Interviewer: The starting design is a nanobody against an aspartyl-tRNA amidotransferase from Acetobacteraceae.

Target: MSLREQITAATKSAMLARDAARTSTLRMIQARLKDTDIAARPSGVTEVPDAEIFAMLRSMIKSRRDSVTLYRQGGREELAAKEEAEIAVIEEFLPQTLTGPALDMGQASGVVKAALS

Nanobody: QVQLQESGGGLVQPGGSLRLSCAASGLDISKYFGSWYRQAPGKERELVATTTRLGIVTQYADSVKGRFTISRDNAKNTVSLQMNSLKPEDTAVYYCNLRKSYGRGGENYWGQGTQVTVSS

In silico complex, binder last:
Amino acid sequence: MSLREQITAATKSAMLARDAARTSTLRMIQARLKDTDIAARPSGVTEVPDAEIFAMLRSMIKSRRDSVTLYRQGGREELAAKEEAEIAVIEEFLPQTLTGPALDMGQASGVVKAALS
Amino acid sequence: QVQLQESGGGLVQPGGSLRLSCAASGLDISKYFGSWYRQAPGKERELVATTTRLGIVTQYADSVKGRFTISRDNAKNTVSLQMNSLKPEDTAVYYCNLRKSYGRGGENYWGQGTQVTVSS
Repeated sequence: MSLREQITAATKSAMLARDAARTSTLRMIQARLKDTDIAARPSGVTEVPDAEIFAMLRSMIKSRRDSVTLYRQGGREELAAKEEAEIAVIEEFLPQTLTGPALDMGQASGVVKAALS
Repeated sequence: QVQLQESGGGLVQPGGSLRLSCAASGLDISKYFGSWYRQAPGKERELVATTTRLGIVTQYADSVKGRFTISRDNAKNTVSLQMNSLKPEDTAVYYCNLRKSYGRGGENYWGQGTQVTVSS
């Protein structure tokens, strides 16, 4: 199932579940995708490939992260929380990749960490 | 304390199957992206399979597409990797990874790794 098909299926599922906030965000993703397809038409492309959809989703996340920062600096926690909820929905379509920001080893877990001393 | 414990590794003949499991404690995996990475001797660690928090999107390295399947069971707090049609090239240490958000800068946990060896 293509990424485009998965976005459509998730939108239908959210509508059937009567999840208004999730449905609203998914329809915004679909609208942005339509705009992205339209922008590609001068190049002879009717539907952008998955790589361009991932780029679109990353841009949507970045814009919202910037807004969260500004809302929190201004004490507008309710608006920041709304932006974060939208980010969470967008992130369902943007899997991790090794080629993103530098690989971060993160927090170690398990007994082996203690044995390395 | 957060712990990720991989299991299911071992020695297997070419064409065989293994199922890796990653059991998490100290966190709720439903809030995390789940991934499997592998590292062969002398090579960089590479992404093998990844899934989003609800499992809506999965993605695979080209070398394993059609042979490996990532799955998650959020009720059991586990992420699994079914590996079929194994090849000698699949020999590596396999690591479970949980990340809270896309990209760097969030919570990011690794397991200790489990060895998978494919040889006749």

How does it sit?

Designer: Its CDRs gather around target Glu91 to Gln96, where a helix runs into a loop, and its framework meets target Leu103 and Met105. Every structure and binding effect here is computed, not observed. Numbering is sequential along each chain, without an antibody scheme.

Interviewer: Each step alters the binder and is compared with the reference, the best design so far. What about F33L/N108D/Y109H?

Designer: Phe33 lies against target Glu91, Pro95 and Gln96, Asn108 hydrogen-bonds to Asp104's backbone, and Tyr109 has no steady partner. The variant ranks far lower. No reliable placement emerges, leaving the cause open.

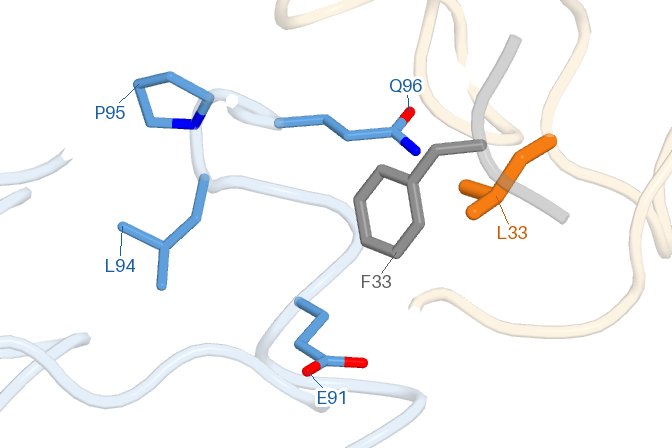
F33L near target Glu91, Pro95 and Gln96, with old side chains gray, new ones orange and target residues blue. Dashes in these pictures mark polar contacts in a single prediction; the discussion ignores those that don't recur across predictions.

Interviewer: And T50V/Q59N/Y102K?

Designer: Thr50 grazes the target loop, Gln59 touches Pro95, and Tyr102 spans target Arg58, Glu91 and Leu94 to Gln96. Predicted binding is far weaker, with an uncertain pose. Losing the broad aromatic surface may contribute.

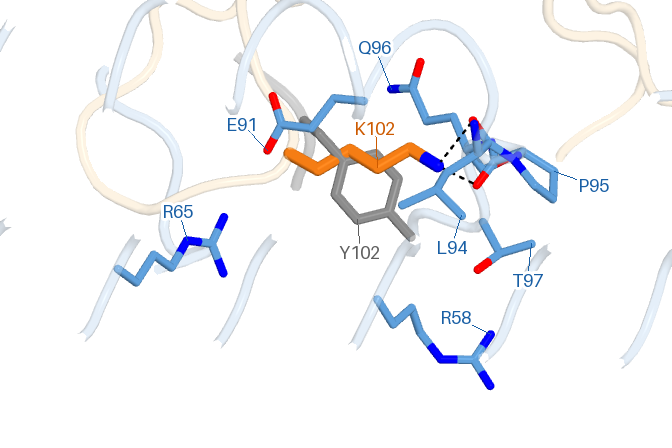
Y102K near target Arg58, Arg65 and Glu91.

Interviewer: T52H alone?

Designer: Thr52, in CDR2, hydrogen-bonds to target Glu92 and rests on Pro95. Histidine is predicted to destabilize the complex greatly. No convincing pose remains; the ring probably cannot fit where a small hydroxyl side chain sits.

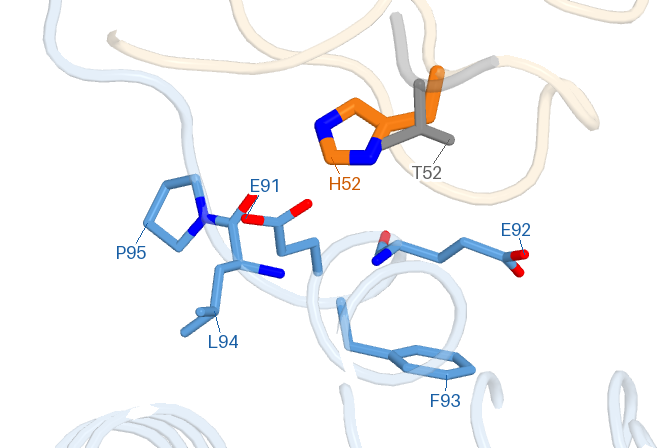
T52H near target Glu92 and Pro95.

Interviewer: R53Y/I56T/G103Y?

Designer: Arg53 forms a salt bridge with target Glu91, Ile56 covers Glu92 and Phe93, and Gly103's backbone bonds to Gln96. This ranks far lower, without a dependable pose. Lost charge pairing or crowding could be responsible.

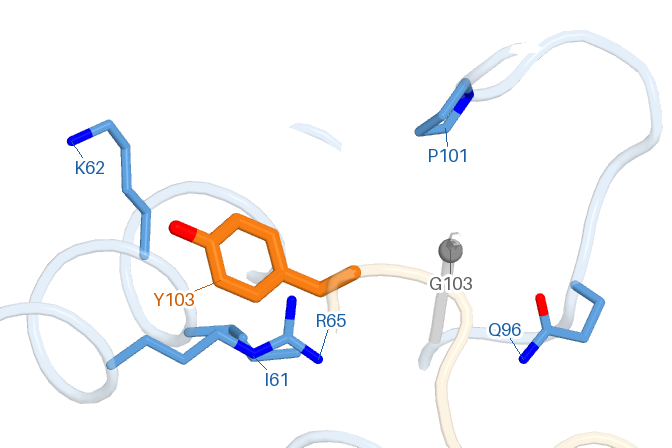
G103Y overlaid on the earlier pose, near target Arg65 and Gln96.

Interviewer: F33Q/L54R/R104Y?

Designer: Phe33 covers target Pro95 and Gln96, Leu54 contacts Glu92, and Arg104 touches Pro101. This is superior by the score and becomes the reference. In a shifted pose, Gln33 hydrogen-bonds to target Gln96's backbone, Arg54 pairs with Glu92 despite nearby positive Arg22, and Tyr104 meets Arg72. The new polar bonds plausibly help, though none is isolated.

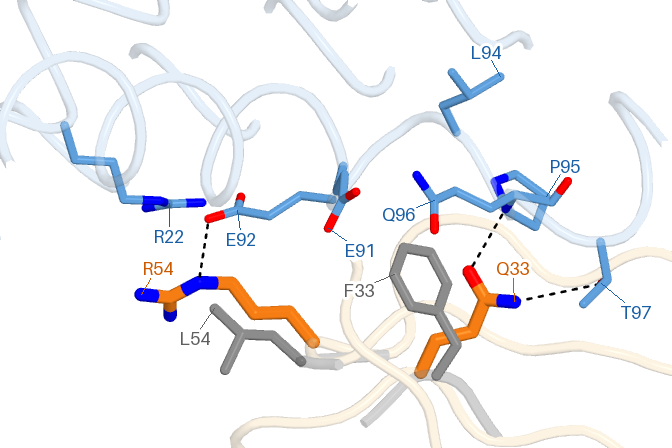
F33Q and L54R near target Arg22, Glu92 and Gln96.

Interviewer: R53H/S101T/N108R?

Designer: Arg53 now pairs with target Glu92, Ser101 hydrogen-bonds to Arg65 and Glu91, and Asn108 grazes Val111. Predicted binding is weaker. Arg108 gains a salt bridge to target Asp104, but His53 and Thr101 lose their predecessors' polar bonds, which may matter more.

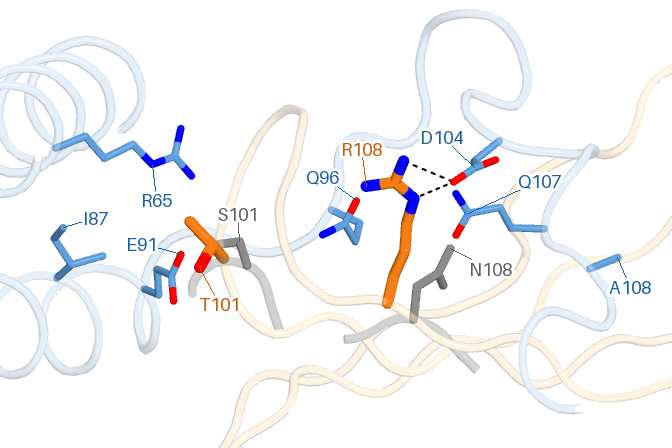
N108R and S101T near target Arg65, Glu91 and Asp104.

Interviewer: What does Y104R do?

Designer: Tyr104, in CDR3, leans on target Arg72. Restoring arginine is predicted to stabilize the complex, and it is kept. It only brushes target Arg72 and Glu84, but the pose moves, and framework Tyr37 gains Leu103 and a hydrogen bond to Leu98's backbone. The benefit may be indirect.

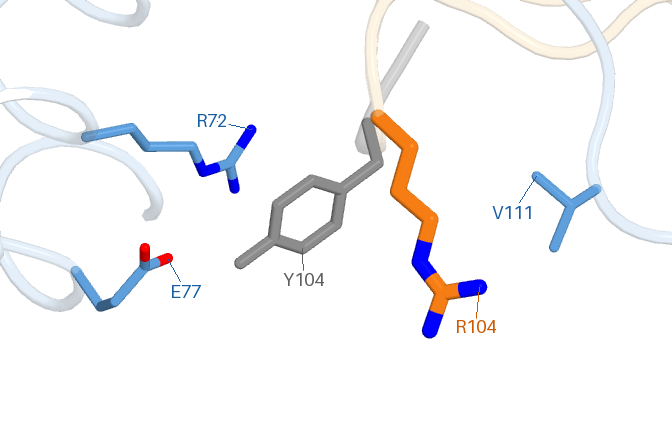
Y104R near target Arg72 and Glu77.

Interviewer: I56R/S101Y/G105E?

Designer: Ile56 contacts target Gln6 and Phe93, Ser101 bonds to Arg65 and Glu91, and Gly105 skims Ala114. The result is far inferior by the score, with no trustworthy pose. Tyrosine may be too large for serine's polar niche.

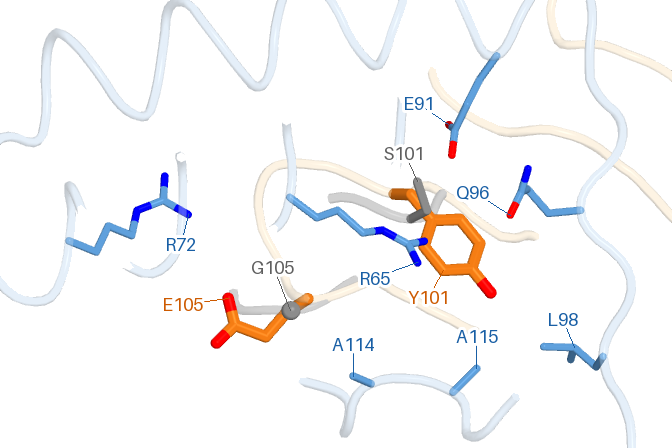
S101Y and G105E overlaid on the earlier pose, near target Arg65, Glu91 and Ala114.

Interviewer: I56L?

Designer: Ile56 touches target Gln6 and Phe93. The ranking is essentially unchanged, so the reference stays. Leucine retains the backbone bond to Gln6 and the Phe93 contact, suggesting either hydrophobic shape serves.

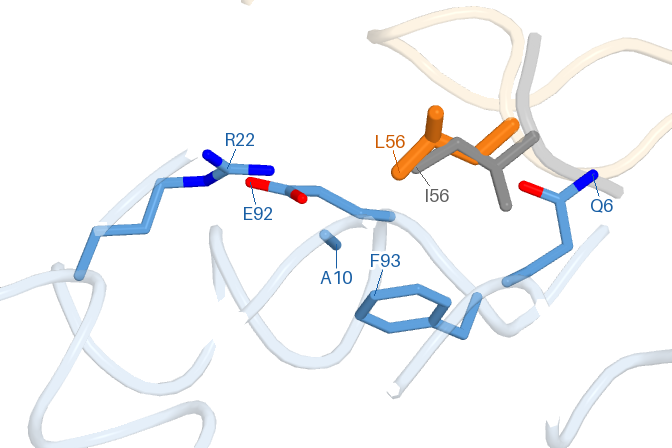
I56L near target Gln6 and Phe93.

Interviewer: K31Y/I56L/E107Q?

Designer: Lys31 has no steady partner, Ile56 sits as before, and Glu107 brushes target Val112. This ranks higher, and all three carry forward. Since I56L alone is neutral, the other substitutions probably contribute, but neither gains a contact to explain it.

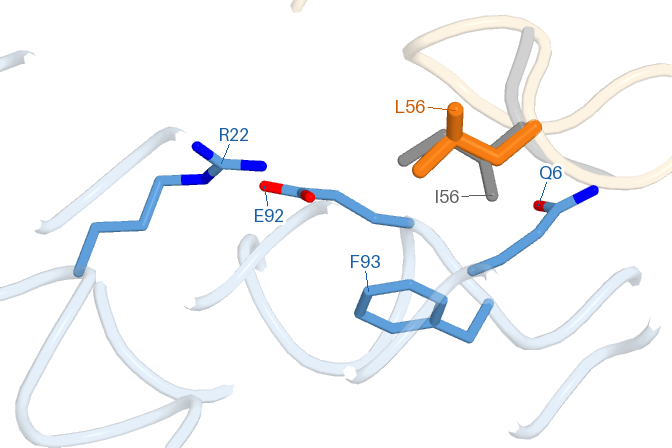
I56L near target Gln6, Glu92 and Phe93.

Interviewer: R104Y/G106P/Y109L?

Designer: Arg104 now pairs with target Glu77 beside Arg72, while Gly106 and Tyr109 graze Val112 and Val111. Predicted binding is much weaker. None of the replacements holds a steady contact, and binder Arg53 loses packing. The missing salt bridge and a stiffer loop are plausible causes.

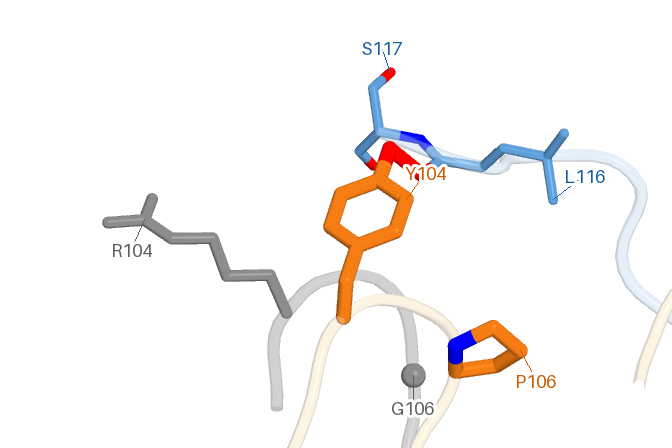
R104Y and G106P near target Leu116 and Ser117, with the old binder overlaid on the new pose.

Interviewer: Q33F/R53P/S101P?

Designer: Gln33 bonds to target Gln96, Arg53 to Ala88 and Glu92, and Ser101 to Arg65 and Glu91. The variant ranks far lower and has no credible pose. These replacements remove hydrogen-bonding groups, and prolines may also distort the loops.

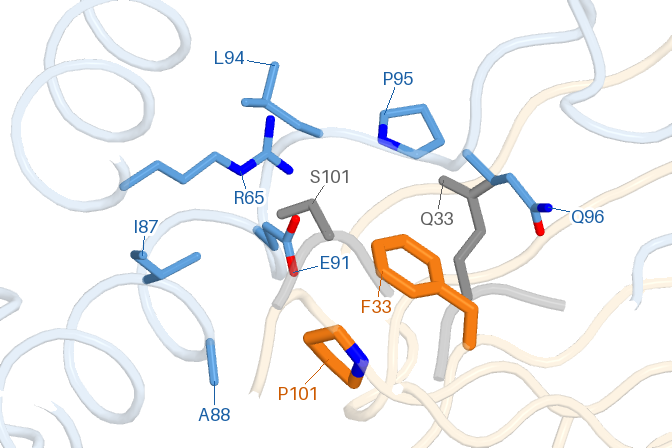
Q33F and S101P near target Arg65, Glu91 and Gln96.

Interviewer: L56Y/Y102V/G106F?

Designer: Leu56 rests on target Phe93, Tyr102 on helical Glu84, Ile87, Ala88 and Glu91, and Gly106 grazes Val112. This is predicted to destabilize the complex greatly. Tyr56 and Phe106 add contacts, but Val102 hardly reaches the helix and binder Tyr37 loses its partners, probably outweighing those gains.

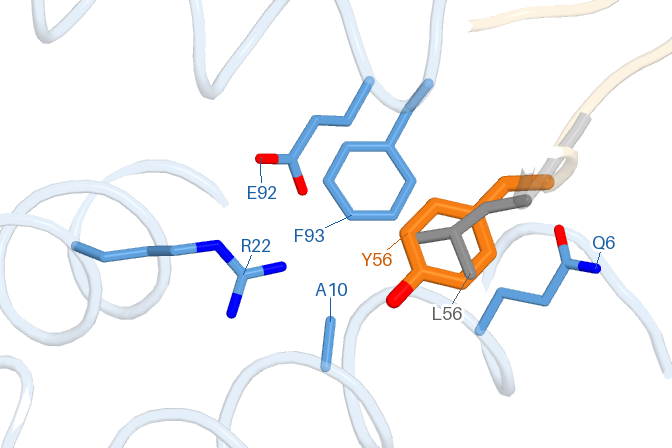
L56Y near target Gln6, Ala10 and Phe93.

Interviewer: K100L/R104I/G106M?

Designer: Lys100 brushes target Glu91, Arg104 pairs with Glu77, and Gly106 skims Val112. It is far inferior by the score. The hydrophobic replacements find almost nothing to touch; losing the salt bridge and binder Tyr37's contacts may explain the drop.

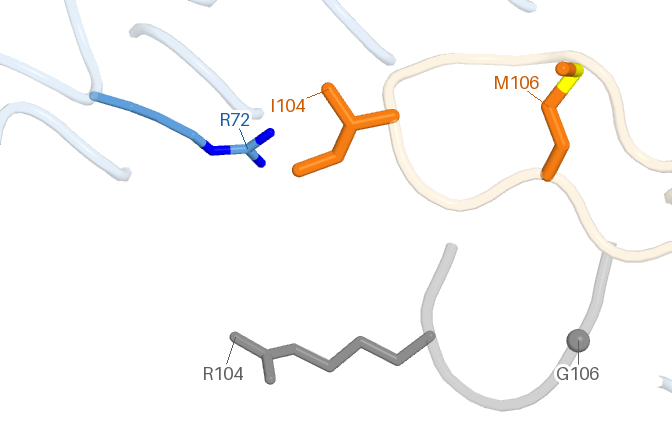
R104I and G106M with target Arg72, the old binder overlaid on the new pose.

Interviewer: N108F?

Designer: Asn108 lightly touches target Leu98, Ala102 and Val112. Predicted binding is weaker. Phenylalanine finds no steady partner, so its ring may simply stay exposed.

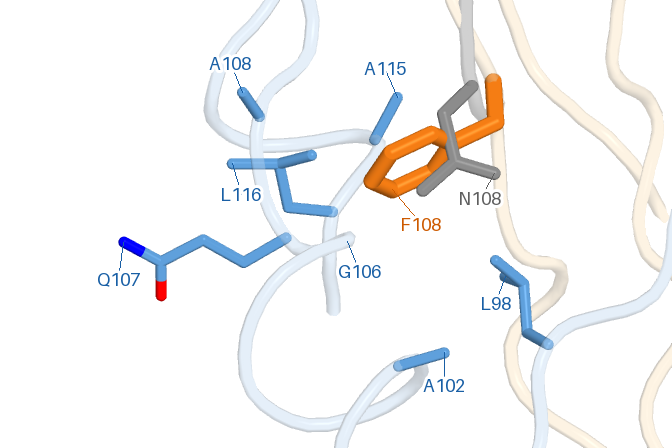
N108F near target Leu98 and Ala102.

Interviewer: T52D/R99Q/G103I?

Designer: Thr52 bonds to target Glu92's backbone, Arg99 to Gln96, and Gly103 to Glu84. This ranks far lower, its placement uncertain. Aspartate beside target Glu92 could be repelled, though any of the substitutions might contribute.

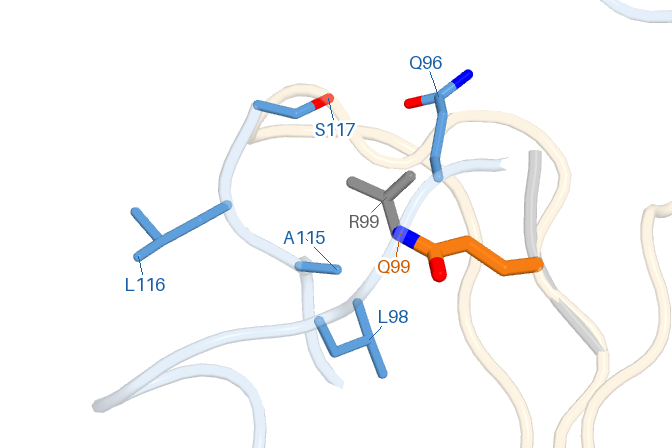
R99Q overlaid on the earlier pose, near target Gln96 and Leu98.

Interviewer: N97Y/G103L/Q107A?

Designer: Asn97 grazes target Leu98, Gly103 bonds to Glu84, and Gln107 brushes Val112. Predicted binding is far weaker. Leu103 of the binder meets target Ile61 and Arg65 instead, and binder Tyr37 leaves Leu98. Bulk replacing glycine may force this rearrangement.

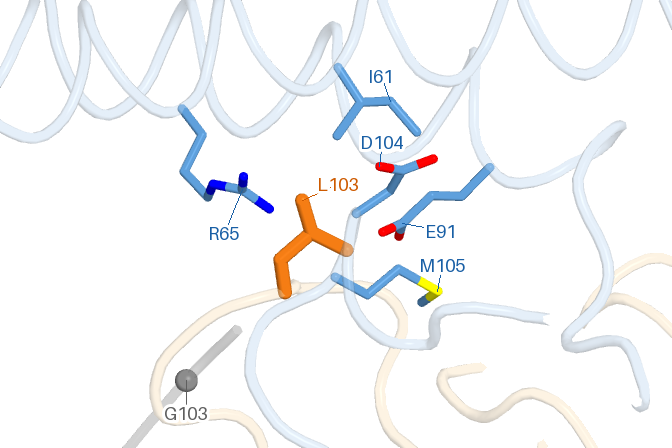
G103L near target Ile61 and Arg65, with the old binder overlaid on the new pose.

Interviewer: Y102S/N108F/Y109I?

Designer: Tyr102 covers the target helix around Ile87, while Asn108 and Tyr109 make only glancing contacts. The variant is inferior by the score. Phe108 now packs widely, including on target Leu98 and Met105, and Ile109 meets Val112. But Ser102 scarcely touches the helix and binder Arg53 loses Ala88, so the added packing apparently cannot compensate.

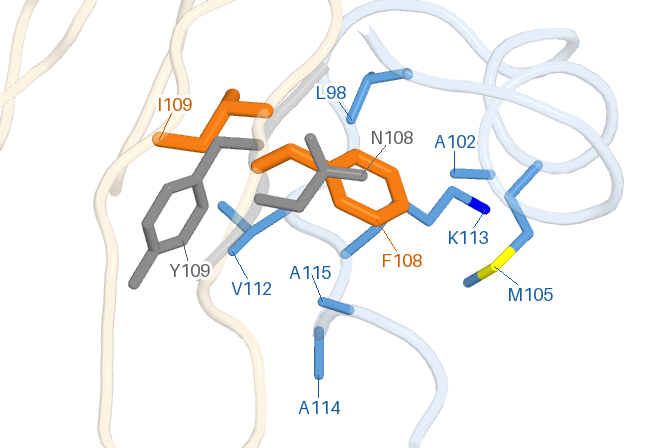
N108F and Y109I near target Leu98, Met105 and Val112.

Interviewer: R53E/R99K/R104D?

Designer: Arg53 and Arg104 pair with target Glu92 and Glu77, and Arg99 bonds to Gln96. This ranks far lower, with no reliable pose. Acids facing those glutamates would probably be repelled.

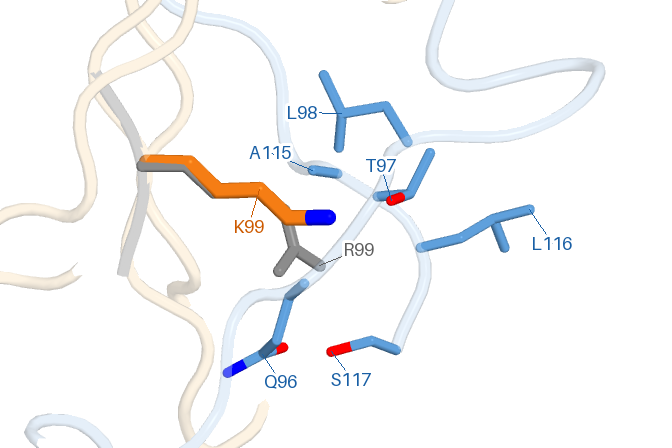
R99K overlaid on the earlier pose, near target Gln96 and Leu98.

Interviewer: Which design is best overall?

Designer: The one carrying K31Y/F33Q/L54R/I56L/E107Q. It ranks far higher than the start, with a confidently predicted interface.

Its sequence: QVQLQESGGGLVQPGGSLRLSCAASGLDISYYQGSWYRQAPGKERELVATTTRRGLVTQYADSVKGRFTISRDNAKNTVSLQMNSLKPEDTAVYYCNLRKSYGRGGQNYWGQGTQVTVSS

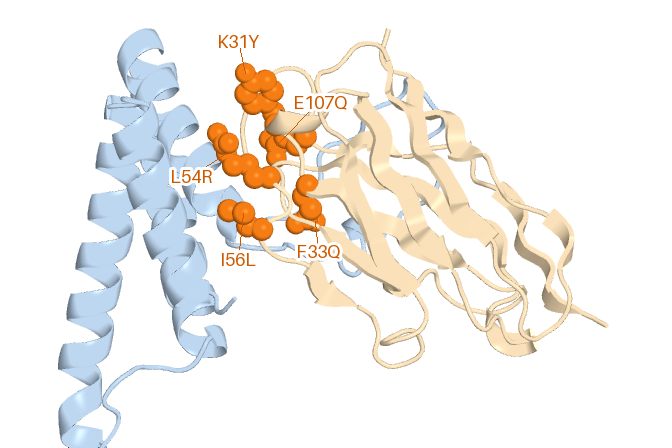
The final complex, target pale blue and binder pale orange, with side chains differing from the start as orange spheres.

Interviewer: What does this target want from a binder?

Designer: The predictions favor positive and polar groups facing its acidic helices: binder Arg53 and Arg54 at target Glu92, Arg104 near Glu77, and small Thr52 and Ser101 hydrogen-bonding to Glu92 and Glu91. Binder Tyr102 supplies a broad ring against the helix, with Gly103 beside it, while leucine or isoleucine at 56 covers target Phe93. Along the following stretch, binder Gln33 and Arg99 bond to target Gln96, and framework Tyr37 and Trp110 cover target Leu98 and Leu103.

They disfavor histidine at binder position 52 and phenylalanine at 108. Less certainly, because these substitutions come in groups, they argue against acids facing the glutamates, bulk at 101 or 103, smaller side chains at 102, and extra contacts gained at the expense of this core.